# Side-chain swaps in a nanobody against TusB

The starting design is a 125-residue nanobody modelled against the bacterial sulfurtransferase complex subunit TusB.

Target sequence: MKVLHIIKKTNDTYAWEAALRQREKKDGQVLVLLLHDAVLASGPVDADGVFACRDDVAARGVKTKAQLVGYEEIVKMLLEADSVVCW

Starting nanobody: QVQLVESGGGSVQAGGSLRLSCAASGTTSRIALLGWFRQAPGKEREGVAALNVLLGTTYYADSVKGRFTVSLDNAKNTVYLQMNSLKPEDTALYYCAATTQYYNNQLNDGNYDYWGQGTQVTVSA

Folding the sequences together gives this model.
């Protein structure tokens, strides 16, 4: 089962904790996608399976350790997910 | 529950090219990363190239950038490693590997659960 967590807010500790706990179970595939202000993140952006929207990062002029994804990769994430959790 | 079988190894003179193939079978829809690793005699196994199956992104060791290309044929469940401009230092046993989890360190062999038997590549001066 493929689960995509979308985090849109800076400092959404509940969303981060939920997504990373689900990933640690390793009985499926879990990806985290940072959009909007979440790319400014104080969370564990270099954790495995964490990605940030390239356009949102560029628009805010920030550096991130998260792997960057563009529109085409984000569409693949959405289409292939069995479940999308928006926070 | 993934099986991997490499082929395409052999002997070639320096400057030559080879293409390695790795046929995947079993529960291949669960594969997140596919990687190529190599081990020369007396050396530790090292990552060569990897591919994220979902996103199509590729990753390469610095020593092979510009010379090696990893690609995936989803219809055949086969990953390829095109090796150009081969050097004697590329001589090694090459392994195909897979994991069902998305890791950021794609060239770390500790992240891979399924392994092929390896195919020998020998590059003579």
């Amino acid at each position: 089962m493929k689960v995509l967590h979308i985090i849109k807010k800076t400092n959404d500790t509940y969303a981060w904790e939920a997504a990373l706990r689900q990933r640690e179970k390793k009985d499926g595939q879990v990806l985290v996608l940072l959009l909007h202000d979440a790319v400014l993140a104080s969370g564990p952006v270099d954790a495995d399976g964490v990605f940030a929207c390239r356009d949102d990062v560029a628009a805010r002029g920030v550096k991130t350790k998260a792997q960057l994804v563009g529109y085409e990769e984000i569409v693949k994430m959405l289409l292939e997910a069995d479940s999308v959790v928006c926070w | 529950q993934v099986q991997l079988v490499e082929s395409g190894g052999g002997s070639v003179q320096a400057g030559g090219s080879l293409r390695l193939s790795c046929a995947a079978s079993g529960t291949t829809s669960r594969i997140a990363l596919l990687g190529w690793f190599r081990q020369a005699p007396g050396k530790e196994r090292e990552g060569v190239a990897a591919l994220n199956v979902l996103l199509g992104t590729t990753y390469y060791a610095d020593s092979v950038k510009g010379r090696f290309t990893v690609s995936l044929d989803n219809a055949k469940n086969t990953v390829y490693l095109q090796m150009n401009s081969l050097k004697p230092e590329d001589t090694a046993l090459y392994y195909c590997a897979a994991t069902t989890q998305y890791y950021n360190n794609q060239l770390n062999d500790g992240n891979y659960d399924y392994w092929g038997q390896g195919t020998q590549v020998t590059v003579s001066a």

Residues are numbered sequentially along each chain, without an antibody numbering scheme. In CDR2, Leu54 and Leu55 lie against the target's helix bearing Glu73, Lys76, Met77 and Glu80, while Tyr59 hydrogen-bonds to target Gln67. In CDR3, Gln101 and Tyr102 meet the target around Arg23 to Leu31, and Tyr103 and Asn104 meet its Asp46 to Gly49 loop. The backbones of Arg30 in CDR1 and Thr100 in CDR3 hydrogen-bond to target Gln29.

All structures and effects here come from a prediction model, and real binding may differ. Each mutant is made from the best design so far and compared with it.

## L55F

Leu55 touches the target's Phe51, Glu73 and Met77, and its backbone hydrogen-bonds to Lys76. With phenylalanine here, predicted binding is much weaker. The model finds no reliable placement, so the cause is uncertain, but the ring may fit poorly with the loops arranged as they are.

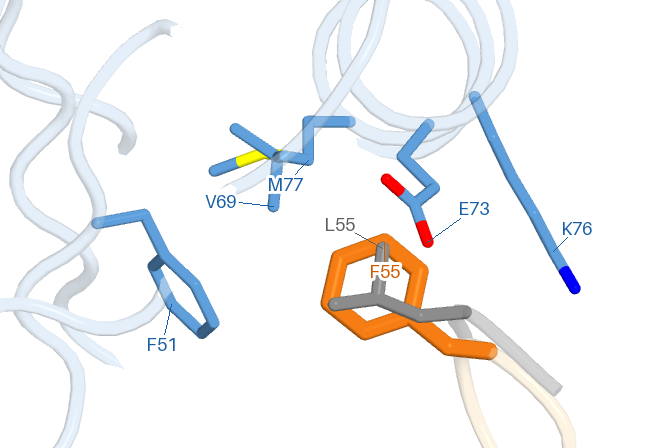
L55F near target Phe51, Glu73 and Met77, with the old side chain gray, the new one orange and target residues blue. Each close-up shows one of several predicted models, with close polar atoms joined by dashes; the text counts only contacts that most of the models share.

## L55Y

Tyrosine replaces the same leucine beside the target's Phe51 and Met77. This mutant is far less likely to bind, by the model, and has no dependable pose. Both bulk and a polar hydroxyl could be awkward on this partly greasy patch.

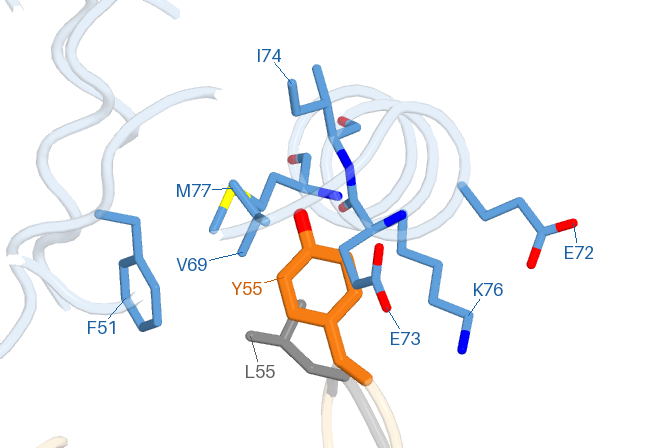
L55Y overlaid on the earlier pose, near target Phe51, Glu73 and Met77.

## L55M+Q101L+Y102M

Along with Leu55, this changes Gln101, which touches target Lys26 and hydrogen-bonds to the Gly28 backbone, and Tyr102, which rests on target Gln29 and Leu31. The combination is predicted to be very harmful, and docking becomes uncertain. Losing the glutamine's amide or the tyrosine's ring may matter, but neither is tested alone.

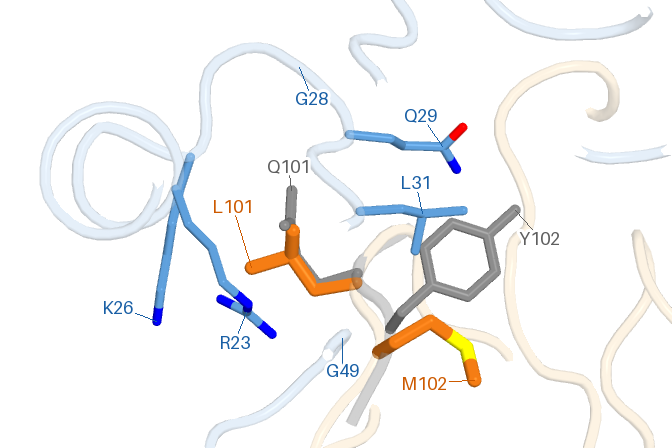
Q101L and Y102M overlaid on the earlier pose, near target Lys26, Gly28 and Leu31.

## I31L+L54Y+N104Q

Ile31 grazes target Gln29, and Leu54 lies against target Lys76, Met77 and Glu80. Asn104 hydrogen-bonds to the target's Gln67 and the backbone of Asp46, Ala47 and Gly49. Predicted binding is far weaker, with no settled pose. A longer amide could miss those backbone partners, though the other swaps may contribute.

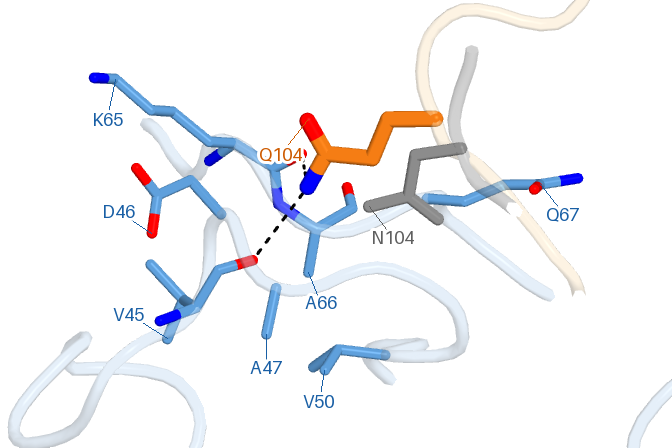
N104Q near target Asp46, Ala47 and Gln67.

## N104R

Arginine alone replaces Asn104 and its hydrogen bonds to the target loop. The mutant is less likely to bind, by the model. Arg104 bonds to the backbone of target Asp46 and Lys65 and lies along Asp46 and Asp48, while Tyr102 gains contact with target Phe51. However, the asparagine's bonds to Ala47, Gly49 and Gln67 disappear, as do the Arg30 and Tyr59 bonds to the target. These losses may outweigh the gains, so the starting design is kept.

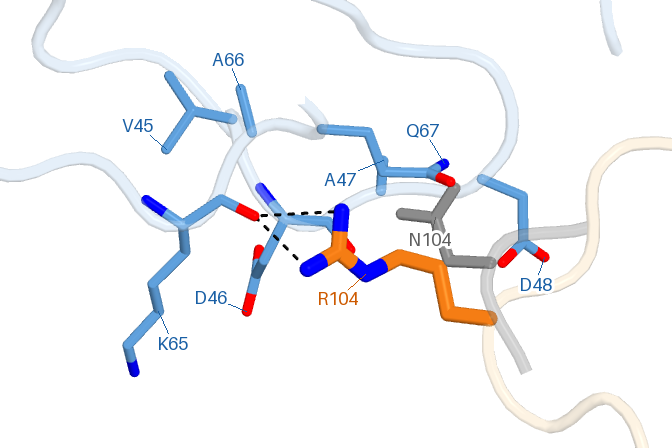
N104R near target Asp46, Asp48 and Lys65.

## N52F+Y103F+N104R

Asn52 only brushes target Phe51, Tyr103 rests on target Asp48, and Asn104 bonds to the surrounding loop. Predicted binding is stronger, and this becomes the best design so far.

Phe52 now sits against target Phe51, Phe103 keeps the Asp48 contact, and Arg104 bonds to the Asp46 and Lys65 backbone while touching Gln67. The neighbours shift too: Gln101 gains a hydrogen bond to target Arg23, Ala32 meets target Gln29, and Leu55 leaves Phe51. Since N104R alone is unfavorable, the gain presumably needs one or both phenylalanines, perhaps through the new aromatic contact.

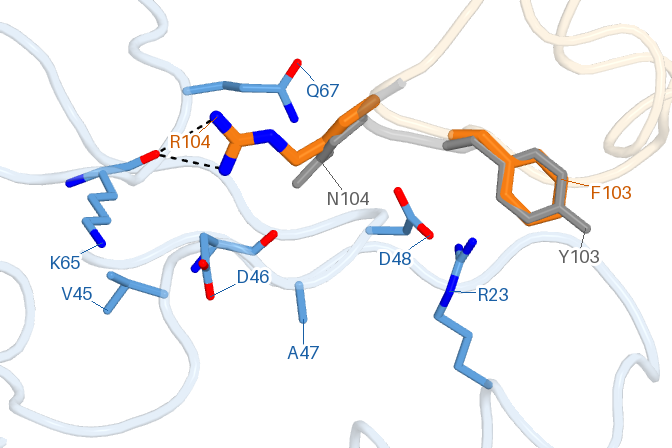
Y103F and N104R near target Asp46, Asp48 and Lys65.

## A32P

Ala32 in CDR1 sits against target Gln29. Proline is predicted to be very harmful here, leaving no trustworthy pose. Its ring restricts the backbone and removes an amide hydrogen, which could distort the loop.

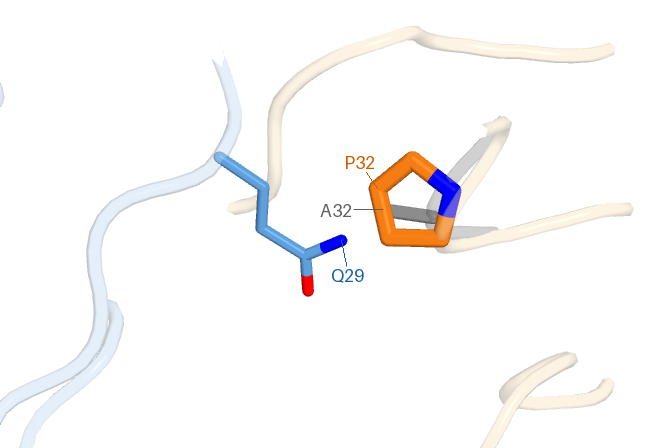
A32P overlaid on the earlier pose, beside target Gln29.

## A32G+L55A+Y102R

Ala32 meets target Gln29, and Leu55 now touches target Glu73 and Lys76. Tyr102 lies against target Phe51 and hydrogen-bonds to Gln67. The model makes this mutant much less likely to bind and cannot place it reliably. All three swaps remove nonpolar surface, a plausible shared cause.

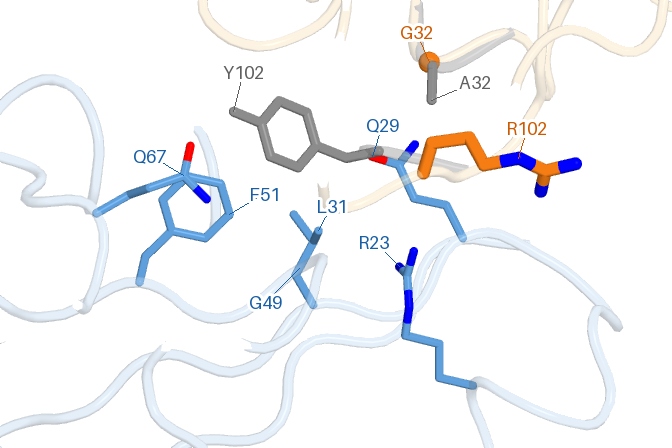
A32G and Y102R overlaid on the earlier pose, near target Gln29, Phe51 and Gln67.

## S29D

The nanobody's Ser29 is at the rim, just reaching target Lys2. Aspartate is predicted to be harmless but no help, and it is not kept. The contact stays marginal, so the opposite charges apparently form no useful pair.

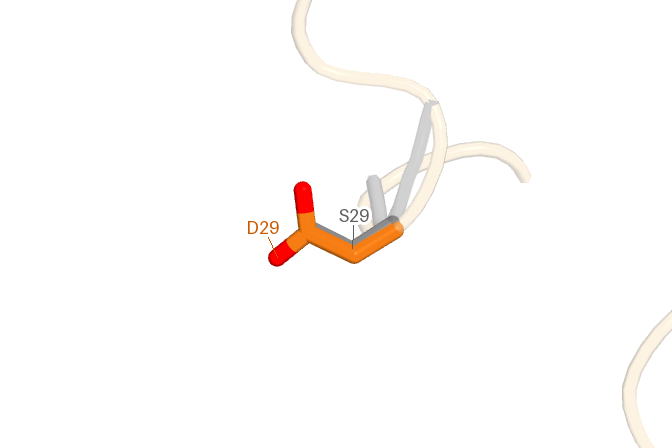
S29D, with no target residue near enough to draw.

## L55F with Phe52, Phe103 and Arg104 present

In this background, Leu55 touches target Glu73 and Lys76 but not Phe51. Phenylalanine makes predicted binding stronger and is carried forward. The ring spans the target's Phe51, Val69, Glu73 and Met77, the backbone bond to Lys76 remains, and Leu54 regains contact with Lys76.

The same swap is strongly unfavorable in the starting design. The intervening changes have probably repositioned CDR2 so that a larger hydrophobic side chain fits between the target's strands and helix.

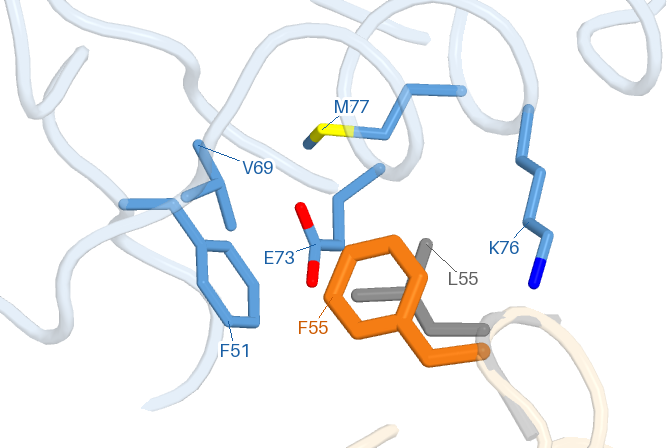
L55F near target Phe51, Val69 and Met77.

## F55E+Q101W+Q106T

Phe55 covers that hydrophobic patch, and Gln106 skims target Gln67. Gln101 hydrogen-bonds to target Arg23 and the backbone of Arg23, Gly28 and Val30. Predicted binding falls sharply, and no firm pose emerges. Glutamate would bring negative charge near target Glu73, and tryptophan cannot reproduce the amide's bonds, so either could be responsible.

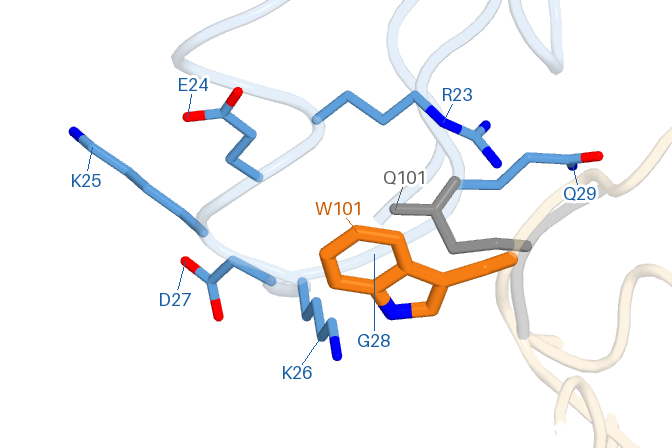
Q101W overlaid on the earlier pose, near target Arg23, Lys26 and Gly28.

## V53P+Q101M+R104T

Val53 has no lasting target contact, whereas Gln101 and Arg104 both hydrogen-bond to the target's backbone. Together the swaps are predicted to be very harmful, with the placement left unresolved. Methionine lacks the amide, threonine lacks arginine's reach, and proline may bend CDR2, but their effects cannot be separated.

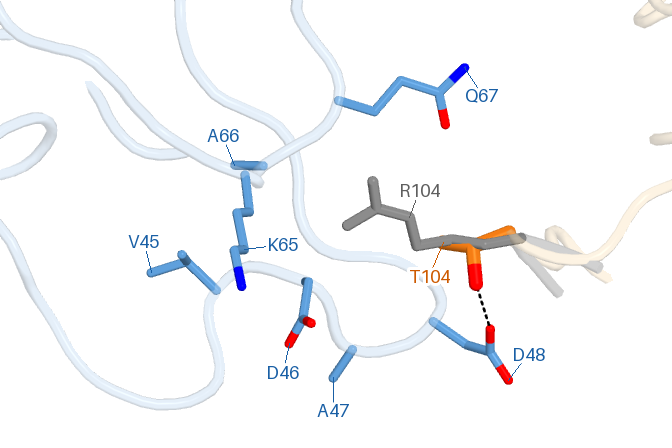
R104T near target Asp46, Asp48 and Lys65.

## R104F

Arg104 bonds to the backbone of target Asp46 and Lys65 and lies along Asp46, Asp48 and Gln67. With phenylalanine, the nanobody is far less likely to bind, by the model. No convincing pose remains, probably because a nonpolar ring offers this acidic loop neither hydrogen bonds nor a complementary charge.

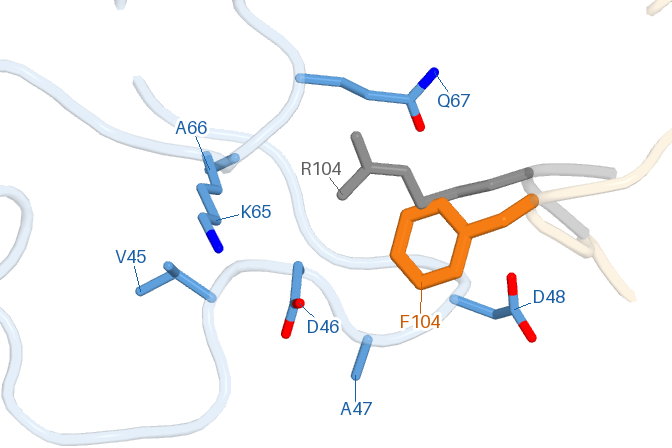
R104F overlaid on the earlier pose, near target Asp46, Asp48 and Lys65.

## A32E+L54I+Q101L

Ala32 now only grazes target Gln29, Leu54 lies along the target helix, and Gln101 bonds around target Arg23 and Gly28. Predicted binding is much weaker, and the docking is unreliable. Loss of the Gln101 amide is again a suspect, though added charge at 32 or altered branching at 54 could also hurt.

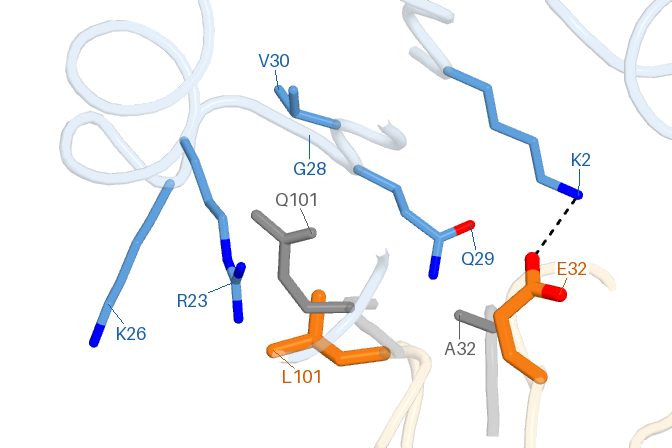
A32E and Q101L near target Arg23, Gly28 and Gln29.

## F52T+F55Y+Y102N

Phe52 lightly meets the target's Gln29, Leu31 and Phe51, while Phe55 and Tyr102 both lie against Phe51. The set is predicted to be strongly harmful and yields no clear pose. Removing two rings and adding a hydroxyl to the third may undo the nonpolar cover over Phe51.

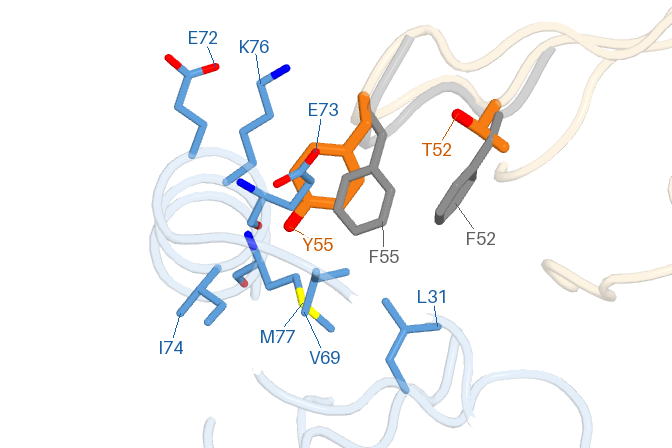
F52T and F55Y overlaid on the earlier pose, near target Leu31, Val69 and Met77.

## S29D with Phe55 present

The nanobody's Ser29 still makes only glancing contact with target Lys2. Predicted binding is essentially unchanged by aspartate, and serine stays. The new side chain comes no closer to a real contact, consistent with an exposed position.

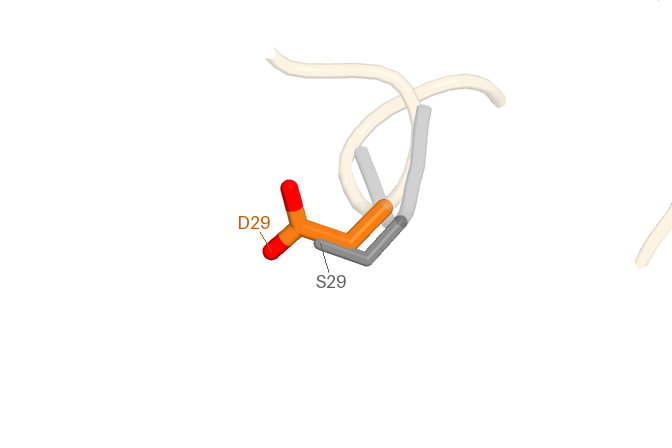
S29D, with no target residue within drawing range.

## F52Y

This adds a hydroxyl to Phe52, which sits loosely by the target's Gln29, Leu31 and Phe51. The mutant is much less likely to bind, by the model. Tyr52 lies against Phe51 and hydrogen-bonds to target Gln67, and the Arg30 and Thr100 backbones bond to Gln29. But Phe55 loses target Val69, and Gln101 loses its bonds to target Arg23. The hydroxyl appears to gain its partner by shifting the nanobody off more valuable contacts.

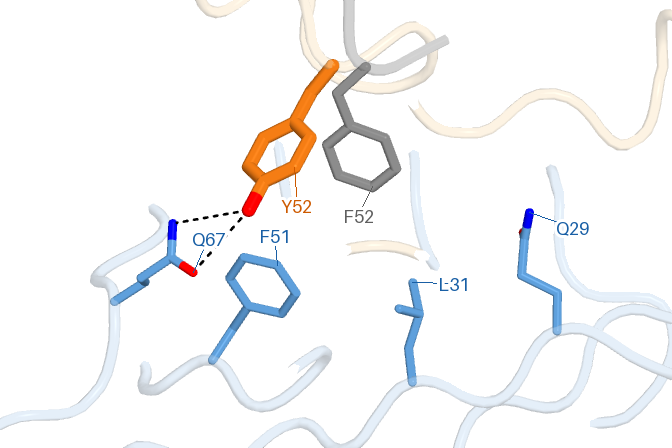
F52Y near target Gln29, Leu31, Phe51 and Gln67.

## A32I+F55W+Y102I

Ala32 is close to target Gln29, Phe55 fills the patch by target Val69 and Met77, and Tyr102 contacts target Phe51 and Gln67. Predicted binding is far weaker, without a credible pose. Tryptophan may be too large, or the isoleucines may disturb their loops.

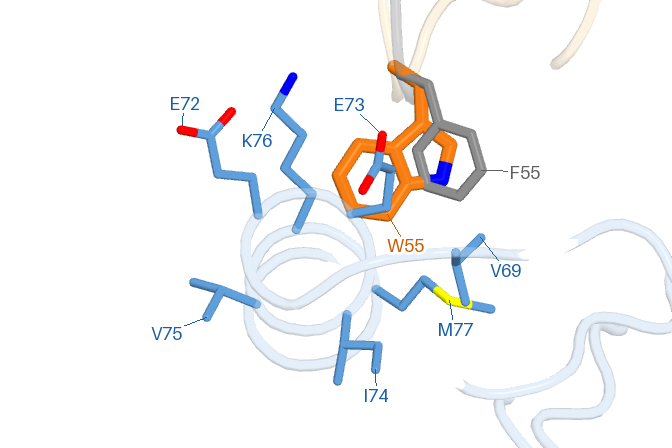
F55W overlaid on the earlier pose, near target Val69, Glu73 and Met77.

## I31Q

Ile31 in CDR1 makes no consistent contact with the target in this design. Glutamine is predicted to be helpful and is kept. Gln31 only brushes target Gln29, but the backbone of the nanobody's Ser29 gains a hydrogen bond to target Lys2. The benefit may therefore be indirect, through the way CDR1 settles.

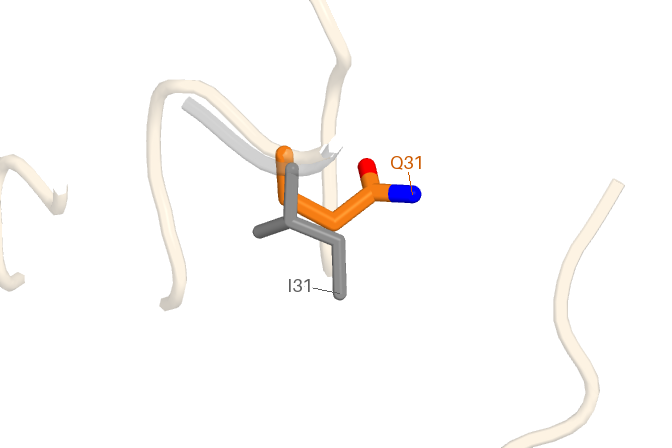
I31Q, with no target residue close enough to show.

## The resulting design

The best design overall is I31Q+N52F+L55F+Y103F+N104R. Its predicted binding is much stronger than that of the starting design, and the model is confident of its interface.

Final nanobody: QVQLVESGGGSVQAGGSLRLSCAASGTTSRQALLGWFRQAPGKEREGVAALFVLFGTTYYADSVKGRFTVSLDNAKNTVYLQMNSLKPEDTALYYCAATTQYFRNQLNDGNYDYWGQGTQVTVSA

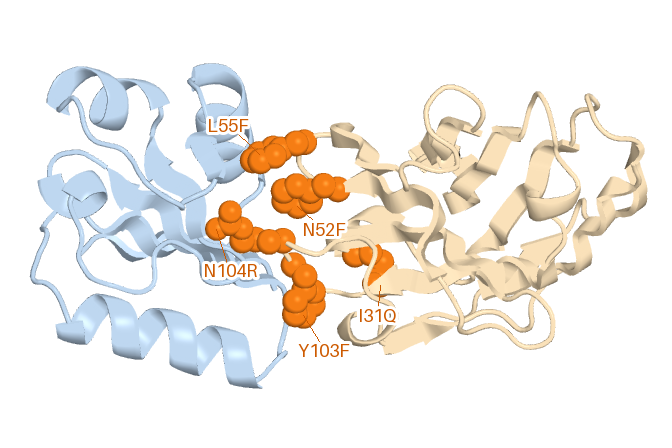
The whole final complex, with the target pale blue, the nanobody pale orange and the side chains changed from the start as orange spheres.

## What TusB wants from a binder

The predictions favor a nonpolar cluster over the target's Phe51, Val69 and Met77, supplied by Phe52, Phe55 and Tyr102, with Leu54 along the helix. Phenylalanine at 55 is favored only with the changes at 52, 103 and 104 in place.

Around this cluster, they favor polar side chains that reach the target's backbone. Gln101 serves the Arg23 to Val30 stretch, although its replacements are only tested alongside other swaps. Position 104 needs hydrogen-bond donors for the acidic Asp46 to Asp48 loop, with arginine preferred only in the company of Phe52 and Phe103. In CDR1, glutamine suits position 31, while serine and aspartate do equally well at 29.

The clearest things to avoid, by the model, are proline at 32, phenylalanine at 104 and tyrosine at 52. Tyrosine at 55 is also disfavored in both mutants that carry it.